Side-chain swaps in a minibinder against a cupin domain

The target is a cupin type-2 domain-containing protein from the PVC group of bacteria. Its binding site consists mostly of loops, with a short stretch of strand, and faces a helical minibinder of 93 residues. All structures and effects described here come from computational prediction, and real binding may differ.

Target sequence: MKNKFLLIGLFAATSLFSEETWVHPHDDMKQYSMHGNFQKGLATKSMGAKEFEVWRASIAVGSKTPLHVHETEEVFIVLKGKIHAVVGDQEFDCIAPATLICPANIPHQLINIGDEPTDQILVLGVDSKIHNMNGDEMKLPWRE

Starting binder sequence: DAEVYKELDKLVDESKELIKKYKDDPEKLKEVFKYFTDTAEEKSGEDPVDIAYFMLNWLGDVFTDVAYDAMKEHLKDYLKDEEDYEEVIKYIR

Co-folded model of the target and the binder:
């Protein structure tokens, strides 16, 4: 007895995403942490950024960044919290909402002096090498 | 947890002062690094590789050549996987 053909309605799902290389939903982004510093890469070289990287970051209560250097200018857009900033030989408070501009090749450190986690957006050069004062490169997994 | 981060910030500051004090004493420096990694791991519960990056990122700006050597010797003992050790030392100048 010959088997009859079964009509199976198989629809190949063709997913047409506009902006396949241009649009990056934040829900897909991994958050990284080290010693109370939380980071997401919003736009990085590995995501196709060509000139600027953009990060979202938070510093927990009682925490601070390491003292470090960027080889490009870094702009901090502070949306929430209170940050004491050390930039070269100067110190000042950066209280949300505020913008802080850290010059290239000037060491800086950010310290949460508030009672809540901070929230900031960072903009820097895509090719910025980031290192300590001795030239050791910092491991920054959200860039990779 | 804010309490843990404050304790670790104190550990960082104290460790920097000891590293400066013992800048020419590799055996004392290895003791400082051992205390740092043991304490940081105990208080944070983080993986040893992440503790090694924490140490380099937060303490490395005060290292002399003697301190770099002592840290590398300590990390060989602290990190059990040679691939983890080799990966961490790539970040050193």
């Amino acid at each position: 007895m010959k088997n009859k053909f079964l009509l199976i309605g198989l629809f190949a799902a063709t997913s047409l995403f506009s902006e396949e290389t241009w649009v990056h939903p934040h829900d897909d982004m991994k958050q990284y942490s080290m010693h109370g510093n939380f980071q997401k890469g919003l736009a990085t070289k590995s995501m196709g950024a060509k000139e600027f990287e953009v990060w979202r970051a938070s510093i927990a209560v009682g925490s601070k960044t390491p003292l470090h250097v960027h080889e490009t200018e870094e702009v901090f857009i502070v949306l929430k919290g209170k940050i004491h900033a050390v930039v070269g030989d100067q110190e000042f408070d950066c209280i949300a909402p505020a913008t802080l501009i850290c010059p290239a090749n000037i060491p800086h450190q950010l310290i949460n002096i508030g009672d809540e986690p901070t929230d900031q957006i960072l903009v820097l050069g895509v090719d910025s090498k980031i290192h300590n004062m001795n030239g050791d490169e910092m491991k920054l997994p959200w860039r990779e | 947890d804010a309490e843990v981060y404050k304790e670790l910030d104190k550990l960082v500051d104290e460790s920097k002062e000891l590293i400066k004090k013992y800048k020419d004493d590799p055996e004392k420096l290895k003791e400082v690094f051992k205390y740092f990694t043991d304490t940081a791991e105990e208080k944070s519960g983080e993986d040893p590789v992440d503790i090694a990056y924490f140490m380099l990122n937060w303490l490395g700006d005060v290292f002399t050549d003697v301190a770099y050597d002592a840290m590398k010797e300590h990390l060989k003992d602290y990190l059990k996987d040679e691939e983890d050790y080799e990966e961490v030392i790539k970040y050193i100048r």

At the start, the binder's first helix lies against target H35, G36 and the loop from A60 to K64. Its third helix reaches target M34, H35, T65 and P66, and together with later parts of the chain it meets the target segment from M133 to K139. Each design is made from the best one so far, called the working design, and is compared with it.

Put simply, L8G/D61R/Y91F is predicted to make the binder stick much less tightly. Beforehand, binder L8 touches target H35, D61 touches target M133, and Y91 lies along target E137 to K139. The variant has no reliable pose. Glycine can destabilize a helix and arginine reverses a charge, but the three swaps cannot be judged separately.

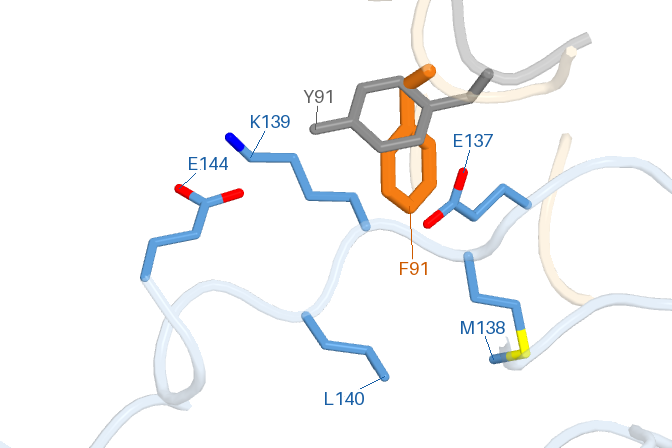
Y91F laid onto the earlier pose near target E137 to L140 and E144, with the old side chain gray, the new one orange and target residues blue. Throughout, dashed lines are the polar contacts of just the one model drawn; only those that persist from model to model count as bonds in the text.

As a result of D9N, predicted affinity falls sharply. In the first helix, binder D9 hydrogen bonds to target H35 and rests against target K64, whereas the N9 variant cannot be placed with confidence. Asparagine keeps the size but drops the charge, which suggests that an acid is valuable beside this lysine.

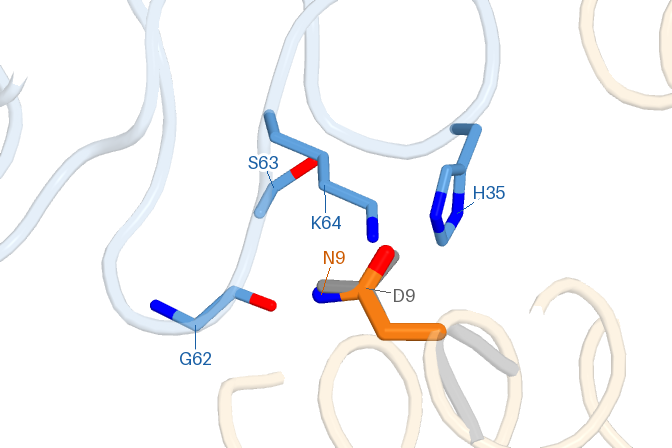
D9N laid onto the earlier pose, with target H35 and G62 to K64.

The modelled interaction of the A2T variant keeps about the strength of the working design. Threonine touches target V61 just as alanine does, so this position at the tip of the first helix seems to accept either small side chain. The swap is not kept.

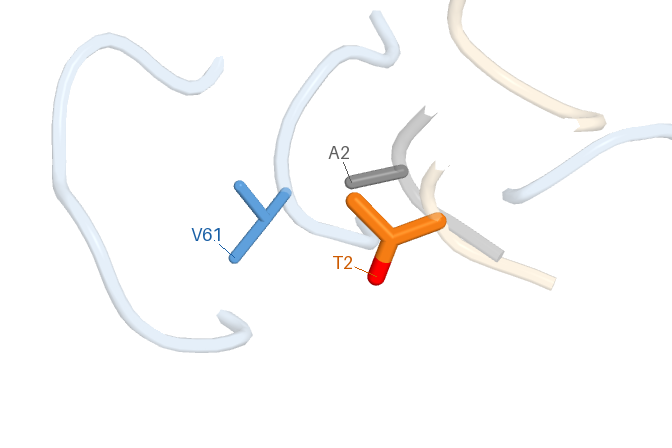
A2T beside target V61.

The W58Y mutant should bind more avidly than the working design. Tyrosine, in the third helix, retains the tryptophan's contacts with target M34, H35, T65 and P66, and adds hydrogen bonds to target N37 and the backbone of K64. A smaller ring with a hydroxyl plausibly suits a surface that mixes greasy and polar groups, even though binder D13 loses its salt bridge to target K64. W58Y enters the working design.

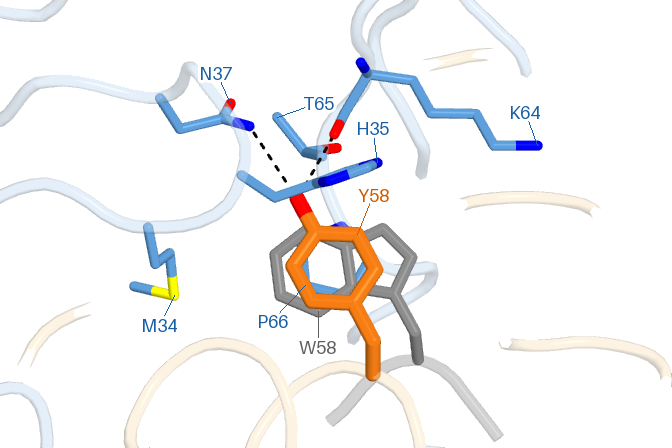
W58Y among target M34, H35, N37 and K64 to P66.

The predicted effect of A2K/D61N/Y91M is that binding gets much weaker. In the working design, binder A2 touches target V61, D61 meets target N132 and M133, and Y91 lies on target K139, P141 and E144. No dependable pose emerges for the variant, leaving it unclear whether the altered charges or the missing ring matter more.

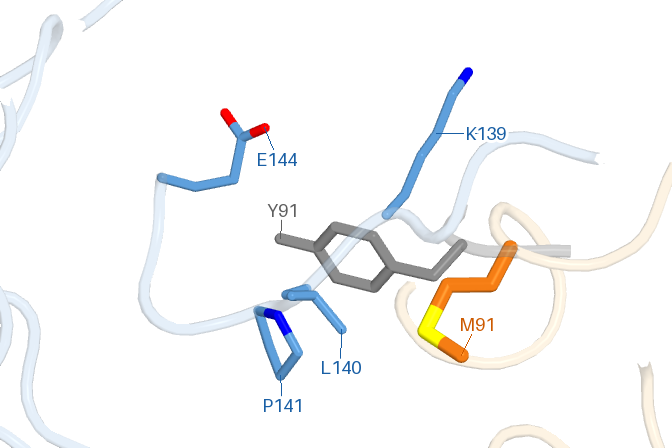
Y91M laid onto the earlier pose, with target K139 to P141 and E144.

After L8S/N57F/Y91F, the computed affinity is higher. Binder N57 reaches only target M34 and M138, while F57 also covers K139, L140 and P141. Binder F91 adds target L140 to the tyrosine's contacts, and S8 only grazes target H35. Two rings now share a largely hydrophobic patch, a reasonable source of the gain, although this design isolates none of the swaps. Hydrogen bonds from binder D50 to target S33 and from binder Y58 to target N37 are lost. All three swaps are carried forward.

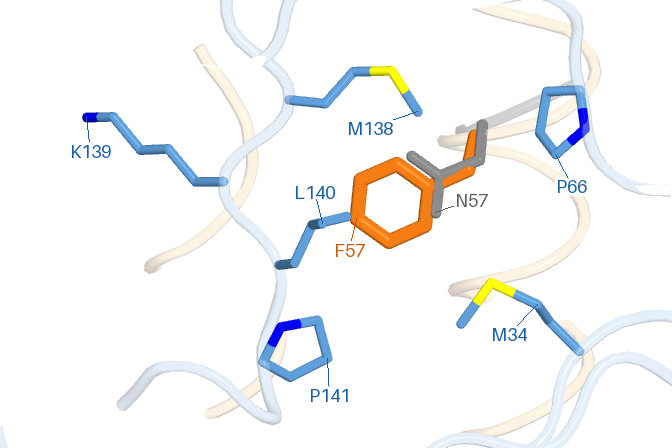
N57F with target M34, P66 and M138 to P141.

Put simply, F57L is expected to loosen the binder's hold greatly. Leucine touches target M34 and P66 but gives up the whole stretch from M138 to P141, and binder F54 and Y58 also lose target M34. Hydrophobicity alone therefore seems insufficient here. Like the original asparagine, leucine apparently lacks the reach and broad face needed to cover both M34 and that whole stretch.

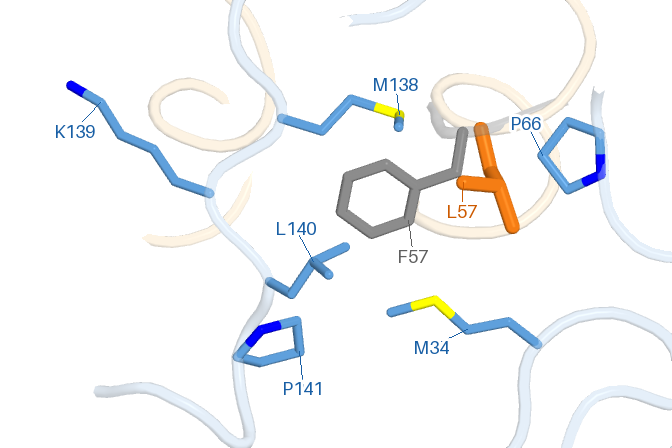
F57L with target M34, P66 and M138 to P141.

As a result of Y53E/D61N/F91M, modelled affinity drops steeply. Binder Y53 had covered target Y32, M34 and P141, F91 had covered target K139 to P141 and E144, and D61 had met target N132 and M133. The variant finds no trustworthy pose. Removing two rings around the same proline could be responsible, though the loop swap may contribute.

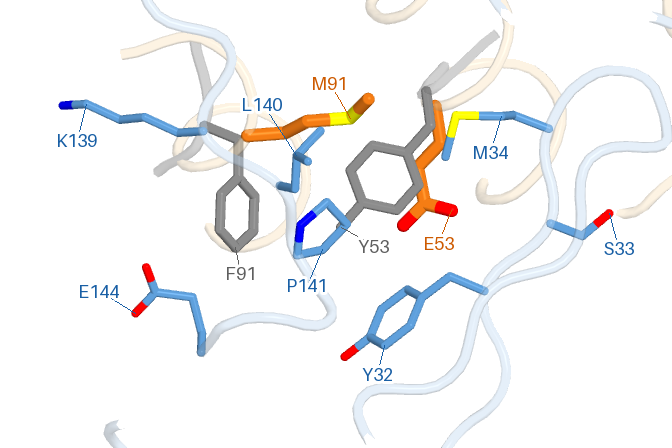
F91M and Y53E laid onto the earlier pose, with target Y32 to M34, K139 to P141 and E144.

The predicted interaction of the G60D variant loses much of its strength against the working design. Binder G60, at the end of the third helix, hydrogen bonds through its backbone to target N132. With aspartate the pose becomes uncertain. Glycine may allow a close approach, or a backbone turn, that a side chain hinders.

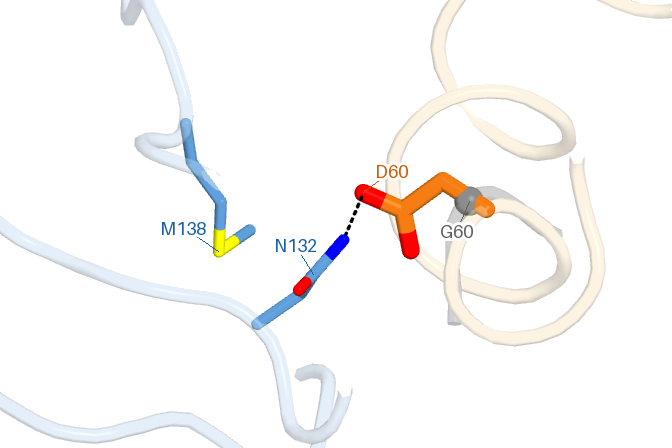
G60D near target N132 and M138.

The D50V/D61E/F91I mutant should bind far less avidly than the working design. The pose shifts, with binder position 50 leaving target S33 for P141 and E61 only brushing target N132 and N134. Binder I91 meets target E137 and K139 but misses L140, P141 and E144. A branched side chain may be a poor substitute for the ring, but the loss belongs to the swaps jointly.

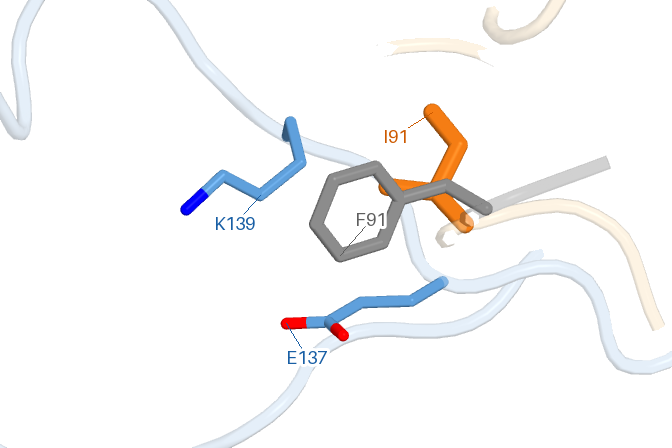
F91I with target E137 and K139, the old binder laid onto the new pose.

With D50E/Y53R/Y58F, binding is predicted to get much weaker. Binder E50 gains a hydrogen bond to target S33, but R53 keeps only target M34, abandoning Y32 and P141. Without a hydroxyl, binder F58 cannot hydrogen bond to the backbone of target K64, and it also loses M34 and H35. The new bond apparently cannot offset these combined losses.

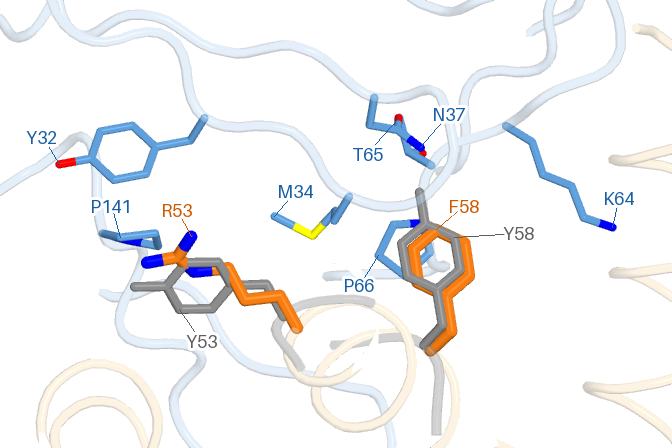
Y58F and Y53R with target Y32, M34, N37, K64 to P66 and P141.

After A40V, the affinity is predicted to be higher. Binder A40, in the second helix, has no consistent target contact, and valine only just reaches target H35. So light a touch hardly explains the gain. The effect may be indirect, since binder S8 now hydrogen bonds to target H35, which binder D9 no longer does, and binder Y5 gains target G62. A40V joins the working design.

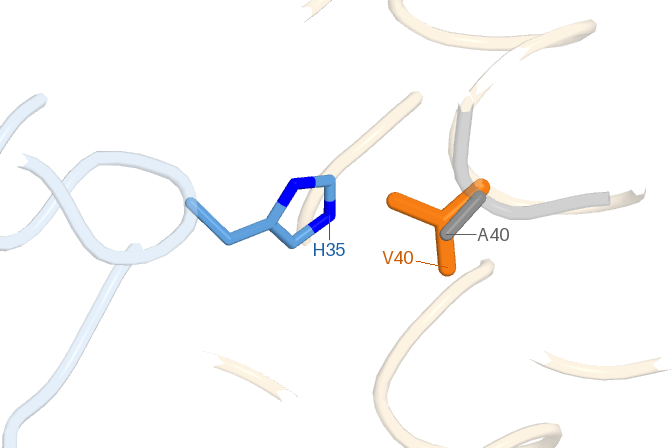
A40V near target H35.

Put simply, D50L should make the binder stick far less tightly. Like valine earlier, leucine leaves target S33 for P141. The salt bridge from binder D9 to target K64 and the hydrogen bond from binder E46 to target H35 both disappear. A short polar side chain beside the serine may help keep the binder in register.

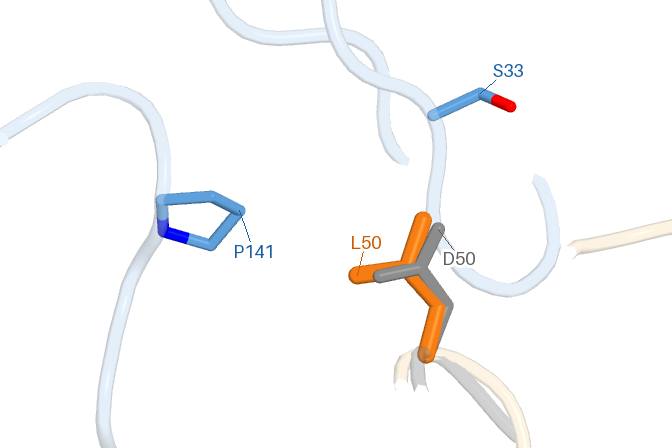
D50L with target S33 and P141, the old binder laid onto the new pose.

As a result of V40E, computed affinity decreases greatly. Glutamate reaches target M34 instead of H35, and the pose shifts, taking binder A2 off target V61 and binder Y5 off target H35 and G36. A longer, charged side chain probably fits badly in a space that accommodates alanine or valine.

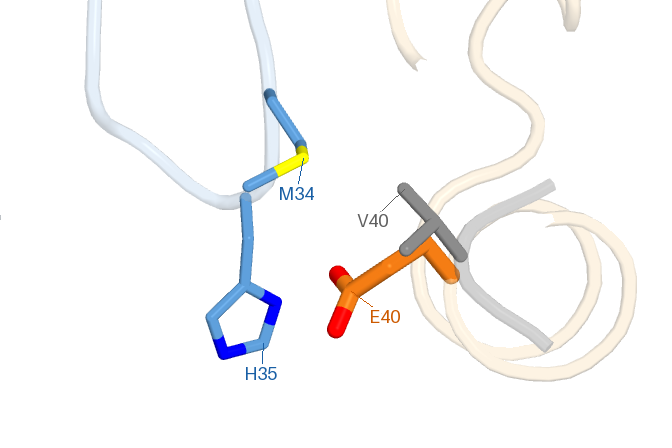
V40E with target M34 and H35, the old binder laid onto the new pose.

The modelled interaction of the F91R variant loses strength against the working design. Arginine, in the fifth helix, still lies on target K139 and P141 and forms a salt bridge with E144, but it loses L140. An exposed ion pair seems to repay only part of what the ring provides.

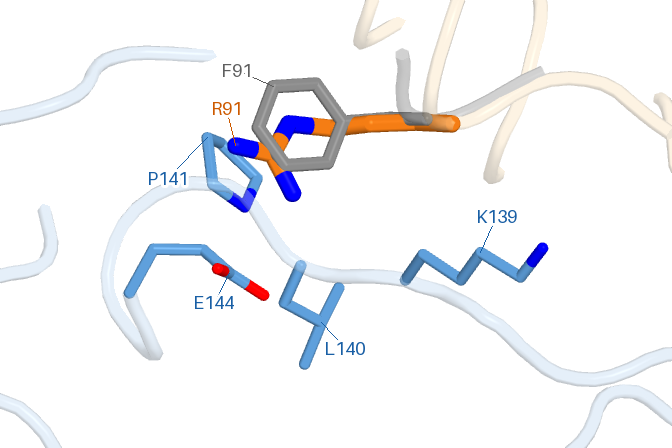
F91R with target K139 to P141 and E144.

The V4I/E46K/G60E mutant should bind much less avidly than the working design. Binder I4 loses the valine's faint contact with target H35, and K46 loses the glutamate's hydrogen bond and packing with that histidine. Binder E60 still hydrogen bonds to target N132 and now rests against it. The charge reversal and the loss of glycine are both plausible causes.

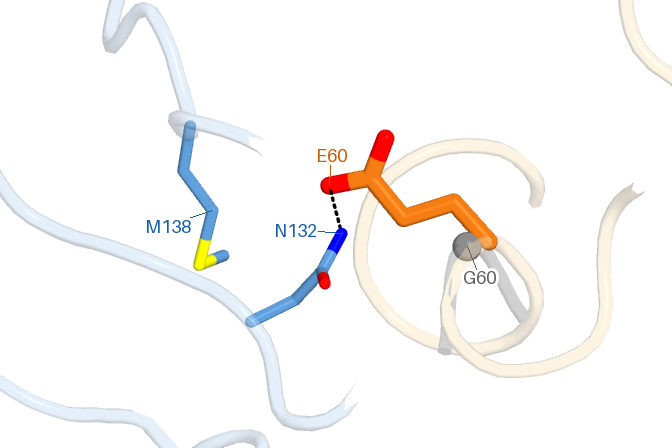
G60E near target N132 and M138.

The expected effect of F91N is that binding gets far weaker. Asparagine scarcely reaches target K139 and leaves L140, P141 and E144 altogether. The pose shifts, and even the distant first helix loses contacts. The larger loss than with arginine suggests that this position needs enough nonpolar surface, and enough reach, to cover the proline.

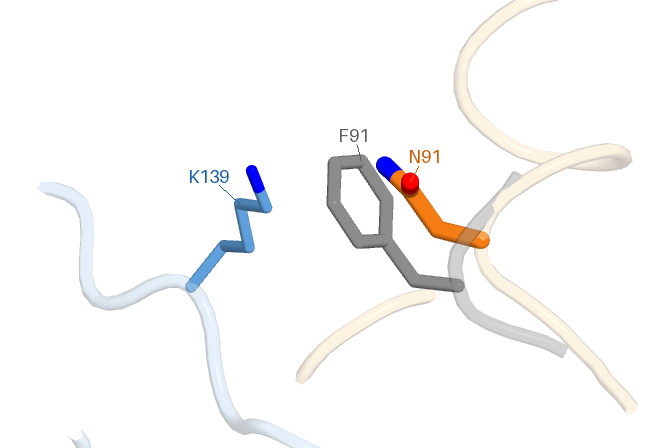
F91N beside target K139, the old binder laid onto the new pose.

After E46L, the expected affinity is much lower. In the loop before the third helix, binder E46 hydrogen bonds to target H35, which leucine cannot do, and L46 lies against target Y32 instead. The binder shifts, losing contacts with target V61 to S63. The glutamate thus appears to help position the binder around the histidine.

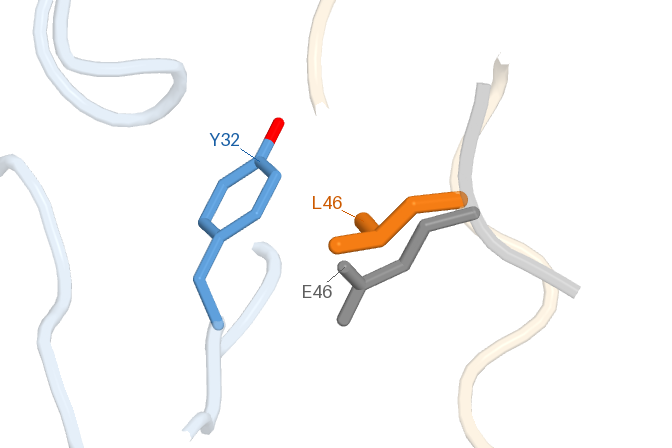
E46L beside target Y32, the old binder laid onto the new pose.

Put simply, V40L/F54T/Y68F is predicted to weaken the binder's grip greatly. Binder L40 makes no lasting target contact, and T54 gains a hydrogen bond to the backbone of target H35 but loses the ring's contact with M34. Binder F68 still touches target D136 without the tyrosine's hydrogen bond, and binder S8 leaves target H35. Any of these changes could contribute.

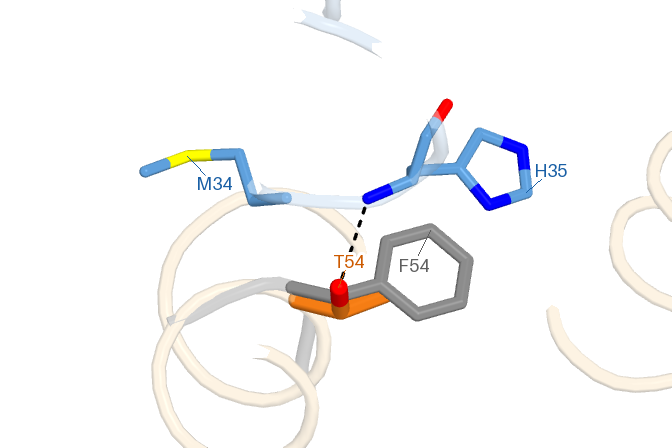
F54T with target M34 and H35.

The best design overall is the one reached with A40V. It carries L8S/A40V/N57F/W58Y/Y91F, has a confidently modelled interface, and is predicted to bind far better than the starting binder.

Final binder sequence: DAEVYKESDKLVDESKELIKKYKDDPEKLKEVFKYFTDTVEEKSGEDPVDIAYFMLFYLGDVFTDVAYDAMKEHLKDYLKDEEDYEEVIKFIR

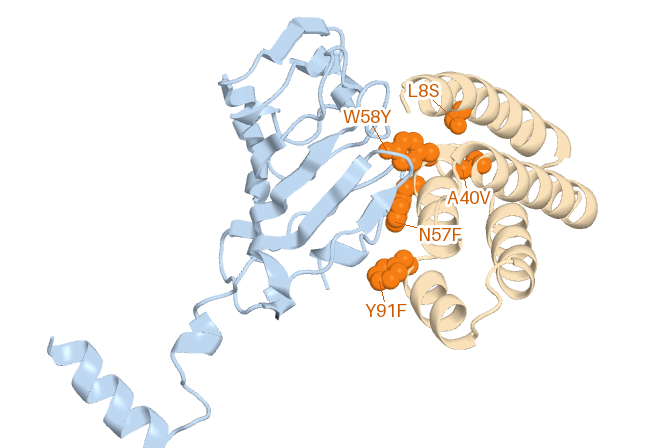
The whole final complex, with the target pale blue, the binder pale orange and the side chains that differ from the start as orange spheres.

The predictions favor a binder that covers target M34 and the M138 to P141 stretch with aromatic rings. Phenylalanine is preferred at binder positions 57 and 91, and tyrosine at 58, where it hydrogen bonds to target N37 and the backbone of K64 in the final complex. Binder Y53 and F54 complete this cluster, and Y68 hydrogen bonds to target D136, although these three are only ever replaced alongside other swaps.

Around the rings, the predictions favor specific polar partners: binder E46 and S8 at target H35, D9 at target K64, and D50 beside target S33. Binder Y5 lies across target H35 and the neighboring loop, position 40 does best with valine, and position 60 with glycine next to target N132. Binder D61 is prudently retained, since every design that replaces it fares badly, though always with other swaps present. The changes to avoid are trading the rings at 57 and 91 for aliphatic or polar side chains, removing the acids at 9, 46 and 50, and introducing acids at 40 or 60.